How does a binder grip a surface that mixes oily and aromatic side chains with acidic groups and exposed backbone? That is the problem posed by this site on a universal stress protein from Weissella, where helix, strand and loop meet.

Target sequence: MYKHILVPVDGSDISKHIFDQAVEIGQYLNIDKMTLLYVYEEHVISTPDHGVIYDVNRRDLSMESAKKKLEELKATTKADFTIETVVVEGDPRSLIGEKYPEDEGVDLIVMGATGKGNLERLLLGSVAQHVAKHAEVDTFLVR

Starting nanobody (VHH): DVQLQASGGGSVQAGGSLRLSCVASQNIFSNSISGWYRQVPGSQRERVALIFKELTSYAGSVEGRFTISRDNAKNSIYLQMNNLKPEDSAVYYCRAVGGSEYWGQGTQVTVSS

Co-folded model of the target and the binder:
């Protein structure tokens, strides 16, 4: 029985499609909660002198802007269950596939099969490949 | 009271094919997330393939080789398994999840090198 669906999104144009498919699944299954998750990746630059420097210029969105985008996406639909929006900093592969589901009691992951901006994707994106291979929680990939 | 009956397992050589069937006692597959899981003794069951309406999803290890399908008129789902490998050897279980969760009894697949 599924009660909590995790929906990782990356802010690309296909996020709405993925979310709509997840909502349909959640309503059909009578779930309790859905979590829209945006994982903000840190990017670091190695230098000969110091090793690792935090690359603030690679941030596509601030945490506040990412949260606002998730709230806008949430507002595009009505559901019979709680939808929450969450922004987390870290590695999307381990967070989505392992840590967040374990920590928060996720029963099902519904996510896109391909990475950002790819129109003709027959290949799994790197996050989707990792999650499909390593997550103990059931995963439904949307194309 | 819904029952799922899995069948179609057997022994084949590597490179071979098998088709698994799962028949439900009632029409539940049109209204559920349904699919196939597999288990090797001493391990947890792992997801192989899922189907929901027209959407399908596959584990990376079987994508391109396995195909899930549903026939609502026969209250059945199927798993066509092509280019089988020894690593595919397991007991295969069908599952349907909607308002309730149902499991089949399993069918053994053995792939020899």

All structures and outcomes here are predictions from a model, and none has been checked by experiment. Residues are numbered sequentially along each chain, without an antibody numbering scheme. Each step makes swaps in the best binder so far, called the parent sequence, and is judged against it.

## Step 1: positions 33, 56 and 95

What does p.Ile33Leu/p.Thr56Ile/p.Arg95Trp do?

The variant is inferior by the score. In the parent sequence, Ile33 rests on target Leu29, Thr56 grazes the site, and Arg95 bonds to target Tyr2 and Asp138. Tryptophan cannot keep the salt bridge to that aspartate, a possible cost, but the variant has no reliable placement.

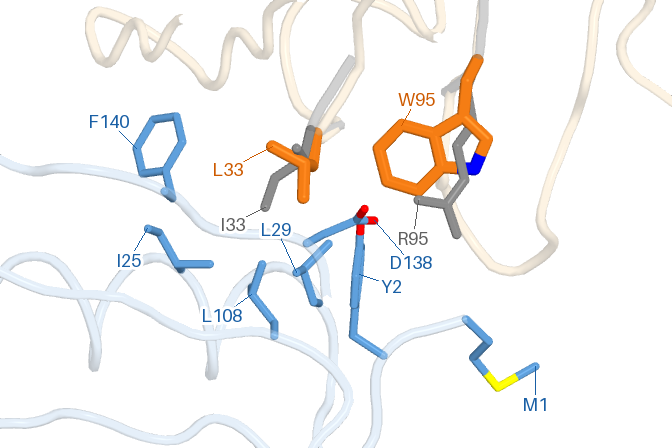
Swaps p.Ile33Leu/p.Arg95Trp are overlaid on the parent pose near target Tyr2, Leu29 and Asp138, with old side chains gray, new ones orange and target residues blue. These views use one predicted model apiece and draw its polar contacts as dashes; the description keeps to bonds found in a majority of the models.

## Step 2: positions 95 and 98

How does p.Arg95Gly/p.Gly98Asn fare?

By the score, it is inferior. Glycine removes the binder's salt bridge to target Asp138, while asparagine adds bulk where binder Gly98 brushes target Leu29. Either could matter, since the new pose is uncertain.

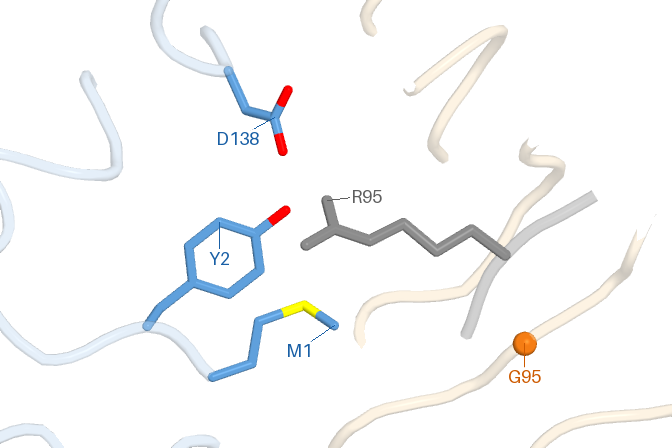
Swap p.Arg95Gly appears beside target Met1, Tyr2 and Asp138.

## Step 3: positions 33 and 97

What comes of the smaller side chains in p.Ile33Thr/p.Val97Ala?

They give a design inferior by the score. Binder Ile33 and Val97 lie against target Leu29 and Tyr2, respectively. Trimming both plausibly loses nonpolar contact, though no dependable structure shows it.

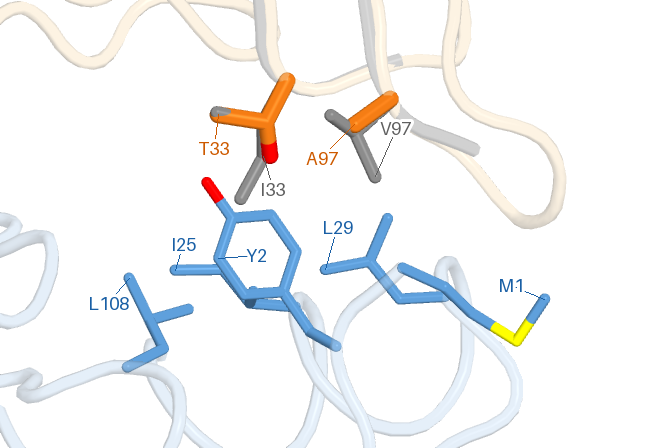
Swaps p.Ile33Thr/p.Val97Ala are overlaid on the parent pose near target Tyr2 and Leu29.

## Step 4: positions 31, 52 and 53

What happens with p.Asn31Gly/p.Phe52Leu/p.Lys53Leu?

This design is far superior by the score and becomes the parent sequence. In CDR2, Leu52 keeps phenylalanine's contacts with target Ile25, Tyr28 and Phe140 and adds Leu29. Binder Leu53 trades a salt bridge to target Glu24 for packing along Glu24, Ile25 and Tyr28. Binder Gly31 retains only the backbone hydrogen bond to target Tyr28.

Elsewhere, binder Ile33 reaches target Leu108, while binder Tyr37 and Arg95 lose their polar links. A closer hydrophobic fit seems to outweigh those losses, but no single swap can be credited.

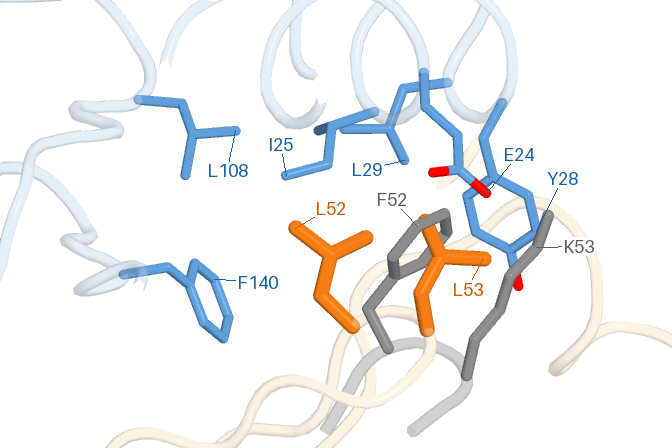
Swaps p.Phe52Leu/p.Lys53Leu face target Glu24, Ile25, Tyr28, Leu29 and Phe140.

## Step 5: positions 30, 31 and 57

Where does p.Ser30Phe/p.Gly31Met/p.Ser57Lys lead?

The result is far inferior by the score. In the parent sequence, Ser30 and Gly31 sit by target Tyr28, and Ser57 hydrogen-bonds to the backbone of target Thr139. Larger residues may crowd these spots, but their placement is unresolved.

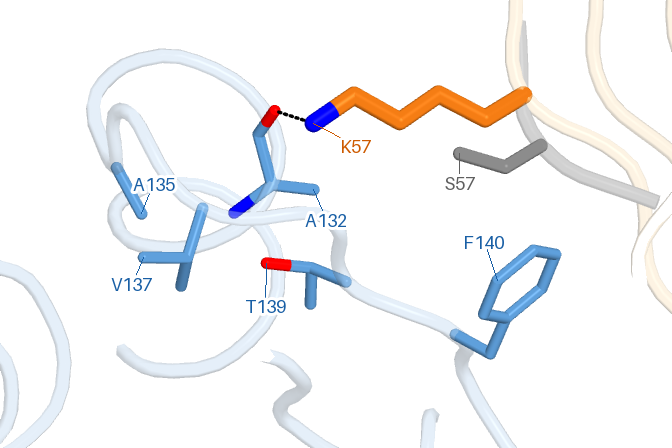
Swap p.Ser57Lys is shown with target Thr139 and Phe140.

## Step 6: positions 50, 55 and 95

How does p.Leu50Val/p.Leu55Asn/p.Arg95Gln compare?

It is inferior by the score, and by a wide margin. Both binder leucines cover target Phe140, whereas binder Arg95 now only skims target Tyr2. No trustworthy pose emerges, but shortening one leucine and making the other polar may uncover the phenylalanine ring.

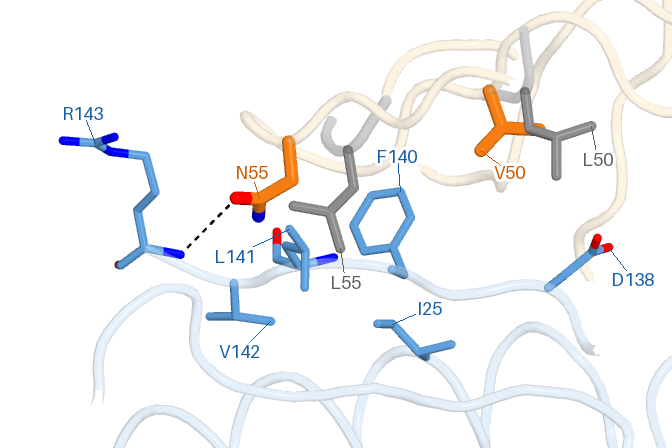
Swaps p.Leu50Val/p.Leu55Asn appear near target Asp138 and Phe140.

## Step 7: positions 31, 53 and 56

What do the polar swaps p.Gly31Asp/p.Leu53Asn/p.Thr56Asp bring?

By the score, the variant is far inferior. Binder Leu53 lies along the target helix, with Gly31 bonded to target Tyr28 and binder Thr56 hardly engaged. Lost hydrophobic surface or added negative charge near an acidic site could be responsible; the pose is uncertain.

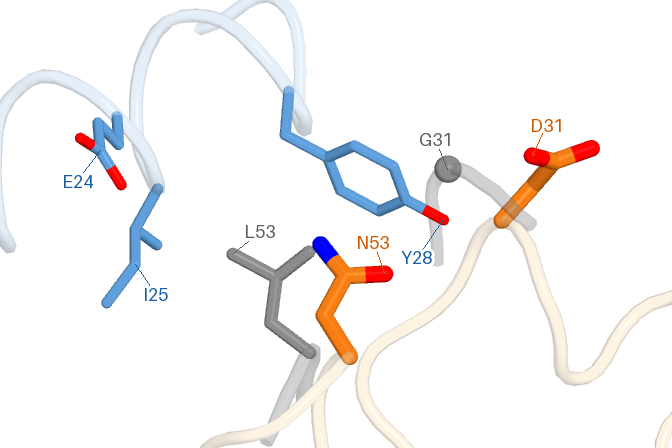
Swaps p.Gly31Asp/p.Leu53Asn are drawn with target Glu24, Ile25 and Tyr28.

## Step 8: positions 52, 53 and 55

What if CDR2 takes p.Leu52Phe/p.Leu53His/p.Leu55Val?

The design is markedly inferior by the score. The three binder leucines together span target Glu24, Ile25, Tyr28, Leu29 and Phe140. Two rings and a shorter branch may follow that surface poorly, although no firm pose confirms this.

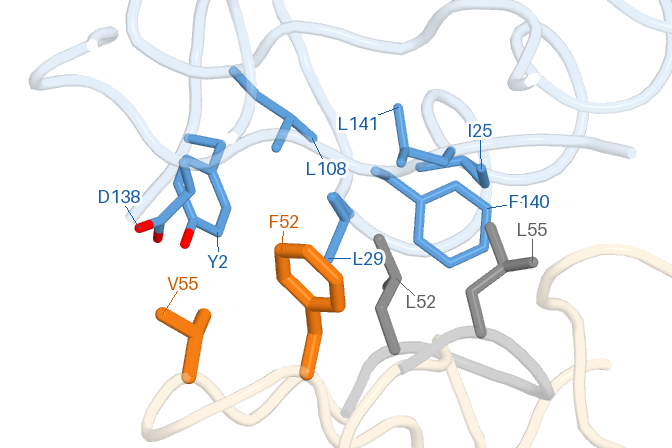
Swaps p.Leu52Phe/p.Leu55Val sit near target Ile25, Leu29 and Phe140.

## Step 9: positions 97 and 99

What is the effect of p.Val97Asn/p.Gly99Lys?

The pair is superior by the score and joins the parent sequence. In CDR3, Asn97 keeps valine's packing against target Tyr2 and adds hydrogen bonds to that residue and the backbone of target Met1. Binder Lys99, like the glycine before it, only grazes target Met1. The amide's bonds are the likelier cause, though the swaps are not tested separately.

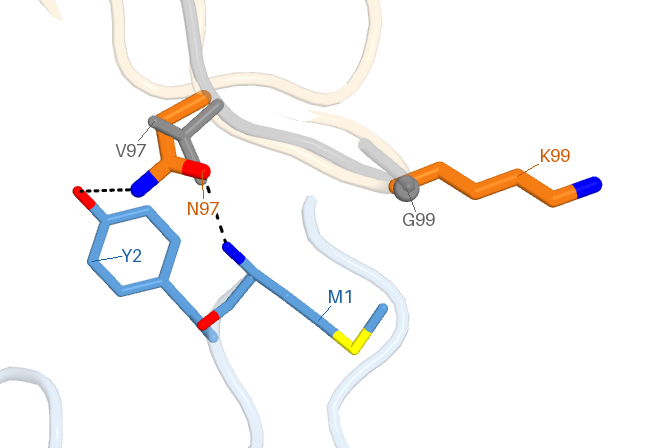
Swaps p.Val97Asn/p.Gly99Lys appear beside target Met1 and Tyr2.

## Step 10: positions 53, 97 and 99

How does p.Leu53Gln/p.Asn97Thr/p.Lys99Gly turn out?

It proves far inferior by the score. The swaps put at risk both binder Leu53's packing on the helix and binder Asn97's bonds to the target's N-terminus. Without a reliable pose, either loss remains an inference.

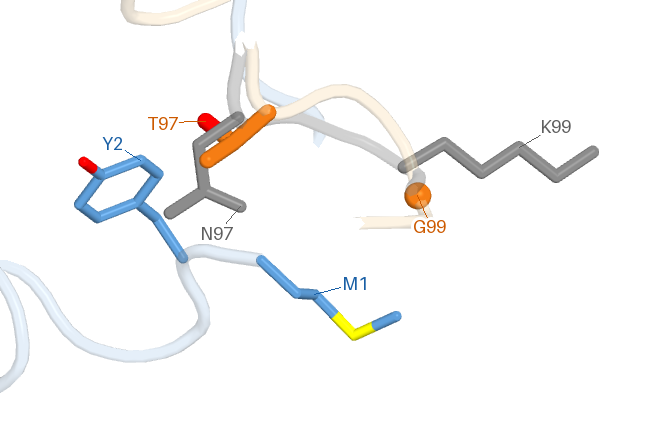
Swaps p.Asn97Thr/p.Lys99Gly are overlaid on the parent pose by target Met1 and Tyr2.

## Step 11: positions 30, 31 and 99

What follows from p.Ser30Thr/p.Gly31Trp/p.Lys99Glu?

This combination is far inferior by the score. Binder Trp31 leans on target Tyr28, the backbone hydrogen bond passes from binder position 31 to Thr30, and binder Glu99 meets target Met1. Other contacts form, while binder Arg47 and Leu50 leave target Asp138 and binder Ile33 leaves target Phe140. These mixed changes do not clearly explain the drop.

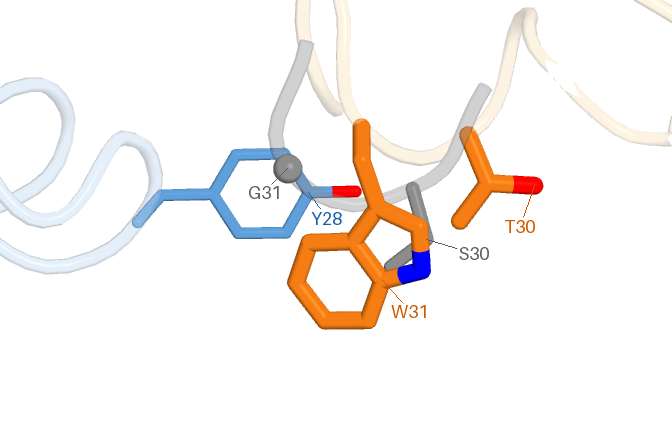
Swaps p.Ser30Thr/p.Gly31Trp are shown with target Tyr28.

## Step 12: positions 98 and 99

What does p.Gly98Ile/p.Lys99Phe do in CDR3?

By the score, it is greatly inferior. Binder Gly98 shares a main-chain hydrogen bond with target Met1, which binder Lys99 scarcely contacts. Branched isoleucine may disfavor the required loop shape, but the variant cannot be placed with confidence.

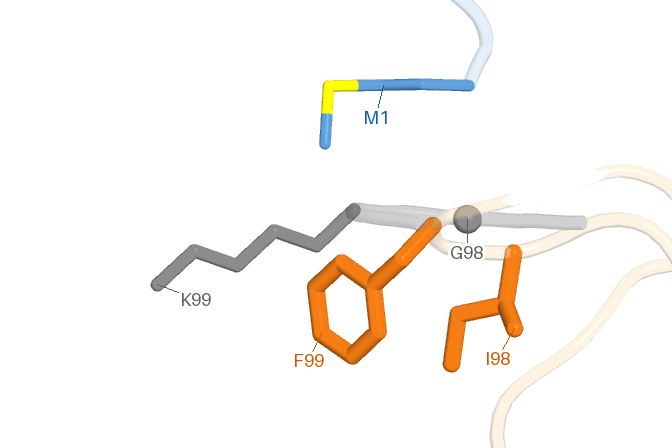
Swaps p.Gly98Ile/p.Lys99Phe lie near target Met1.

## Step 13: positions 52, 97 and 101

Where does p.Leu52Phe/p.Asn97Gly/p.Glu101Asp stand?

It is far inferior by the score. Glycine deletes the binder amide that engages target Met1 and Tyr2, and phenylalanine may fit the helix less well than binder Leu52. Binder Glu101 has no stable contact to lose. The new arrangement is unresolved.

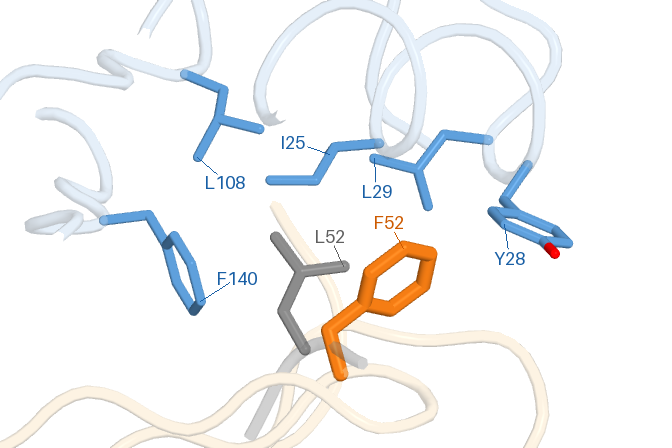
Swap p.Leu52Phe is drawn among target Ile25, Tyr28, Leu29 and Phe140.

## Step 14: positions 52 and 53

What happens when p.Leu52Phe/p.Leu53Lys restores two starting residues?

The reversal is far inferior by the score. Binder Phe52 loses target Leu29, and binder Lys53 regains the salt bridge to target Glu24 but gives up Ile25. Hydrogen bonds also shift elsewhere. Because binder Gly31 stays, this shows that the leucines matter as a pair, probably through their fit to the helix.

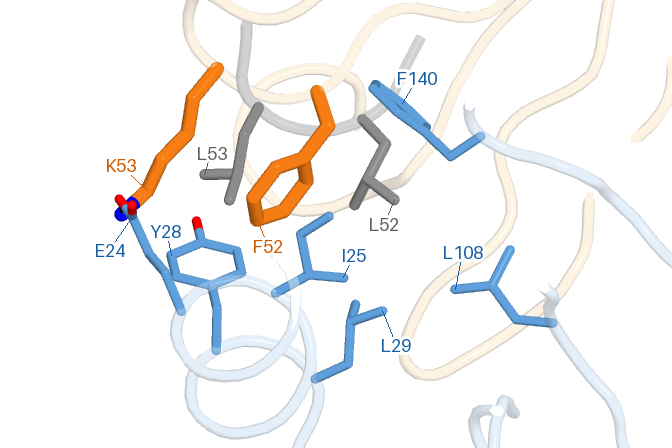
Swaps p.Leu52Phe/p.Leu53Lys face target Glu24, Ile25, Tyr28 and Leu29.

## Step 15: positions 31, 53 and 57

How does the binder respond to p.Gly31Tyr/p.Leu53Asp/p.Ser57Glu?

It becomes sharply inferior by the score. Aspartate replaces a leucine that touches target Glu24, inviting repulsion, while larger residues replace the small hydrogen-bonding partners of target Tyr28 and Thr139. An uncertain pose keeps these explanations tentative.

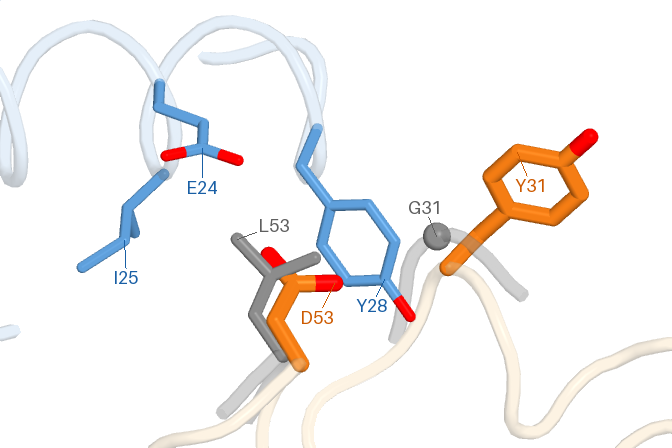
Swaps p.Gly31Tyr/p.Leu53Asp are overlaid on the parent pose near target Glu24, Ile25 and Tyr28.

## Step 16: positions 31 and 52

What do the rings of p.Gly31Phe/p.Leu52Trp change?

They leave the design far inferior by the score. Binder Phe31 exchanges a backbone hydrogen bond for packing against target Tyr28. Binder Trp52 misses target Leu29, and binder Leu53 loses target Glu24 and Ile25. Despite some new polar links elsewhere, the added bulk appears to unseat CDR2 from the helix.

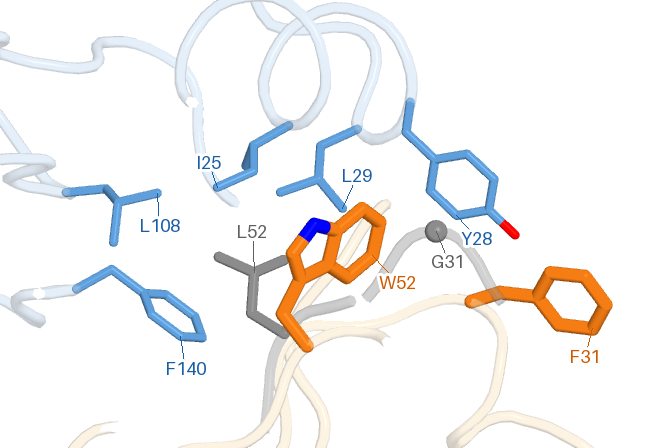
Swaps p.Gly31Phe/p.Leu52Trp appear with target Ile25, Tyr28, Leu29 and Phe140.

## The resulting design

The best design comes from step 9 and carries p.Asn31Gly/p.Phe52Leu/p.Lys53Leu/p.Val97Asn/p.Gly99Lys. It is far superior to the start by the score, and its interface is confidently predicted.

Final sequence: DVQLQASGGGSVQAGGSLRLSCVASQNIFSGSISGWYRQVPGSQRERVALILLELTSYAGSVEGRFTISRDNAKNSIYLQMNNLKPEDSAVYYCRANGKSEYWGQGTQVTVSS

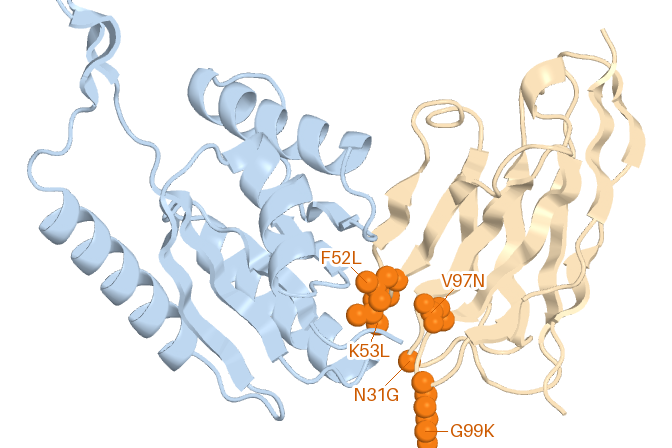
The whole final complex shows the target in pale blue, the binder in pale orange and the side chains that differ from the start as orange spheres.

What does this target want from a binder?

The predictions favor aliphatic side chains over its hydrophobic patch. Binder Leu52 and Leu53 cover the target helix at Ile25, Tyr28 and Leu29, binder Leu50 and Leu55 cover target Phe140, and binder Ile33 reaches target Tyr2, Leu29, Leu108 and Phe140.

Around that core, they favor compact hydrogen-bonding residues: binder Gly31 at target Tyr28, binder Ser57 at the backbone of target Thr139, and binder Asn97 and Gly98 at the target's N-terminus. Framework Arg47 adds a salt bridge to target Asp138.

They disfavor aromatic rings at binder position 52, polar or charged residues at 53 even when a salt bridge forms, and bulk at 31, 57 or 98. Since every step combines swaps, these preferences are inferred, with the firmest support for the leucine pair at 52 and 53.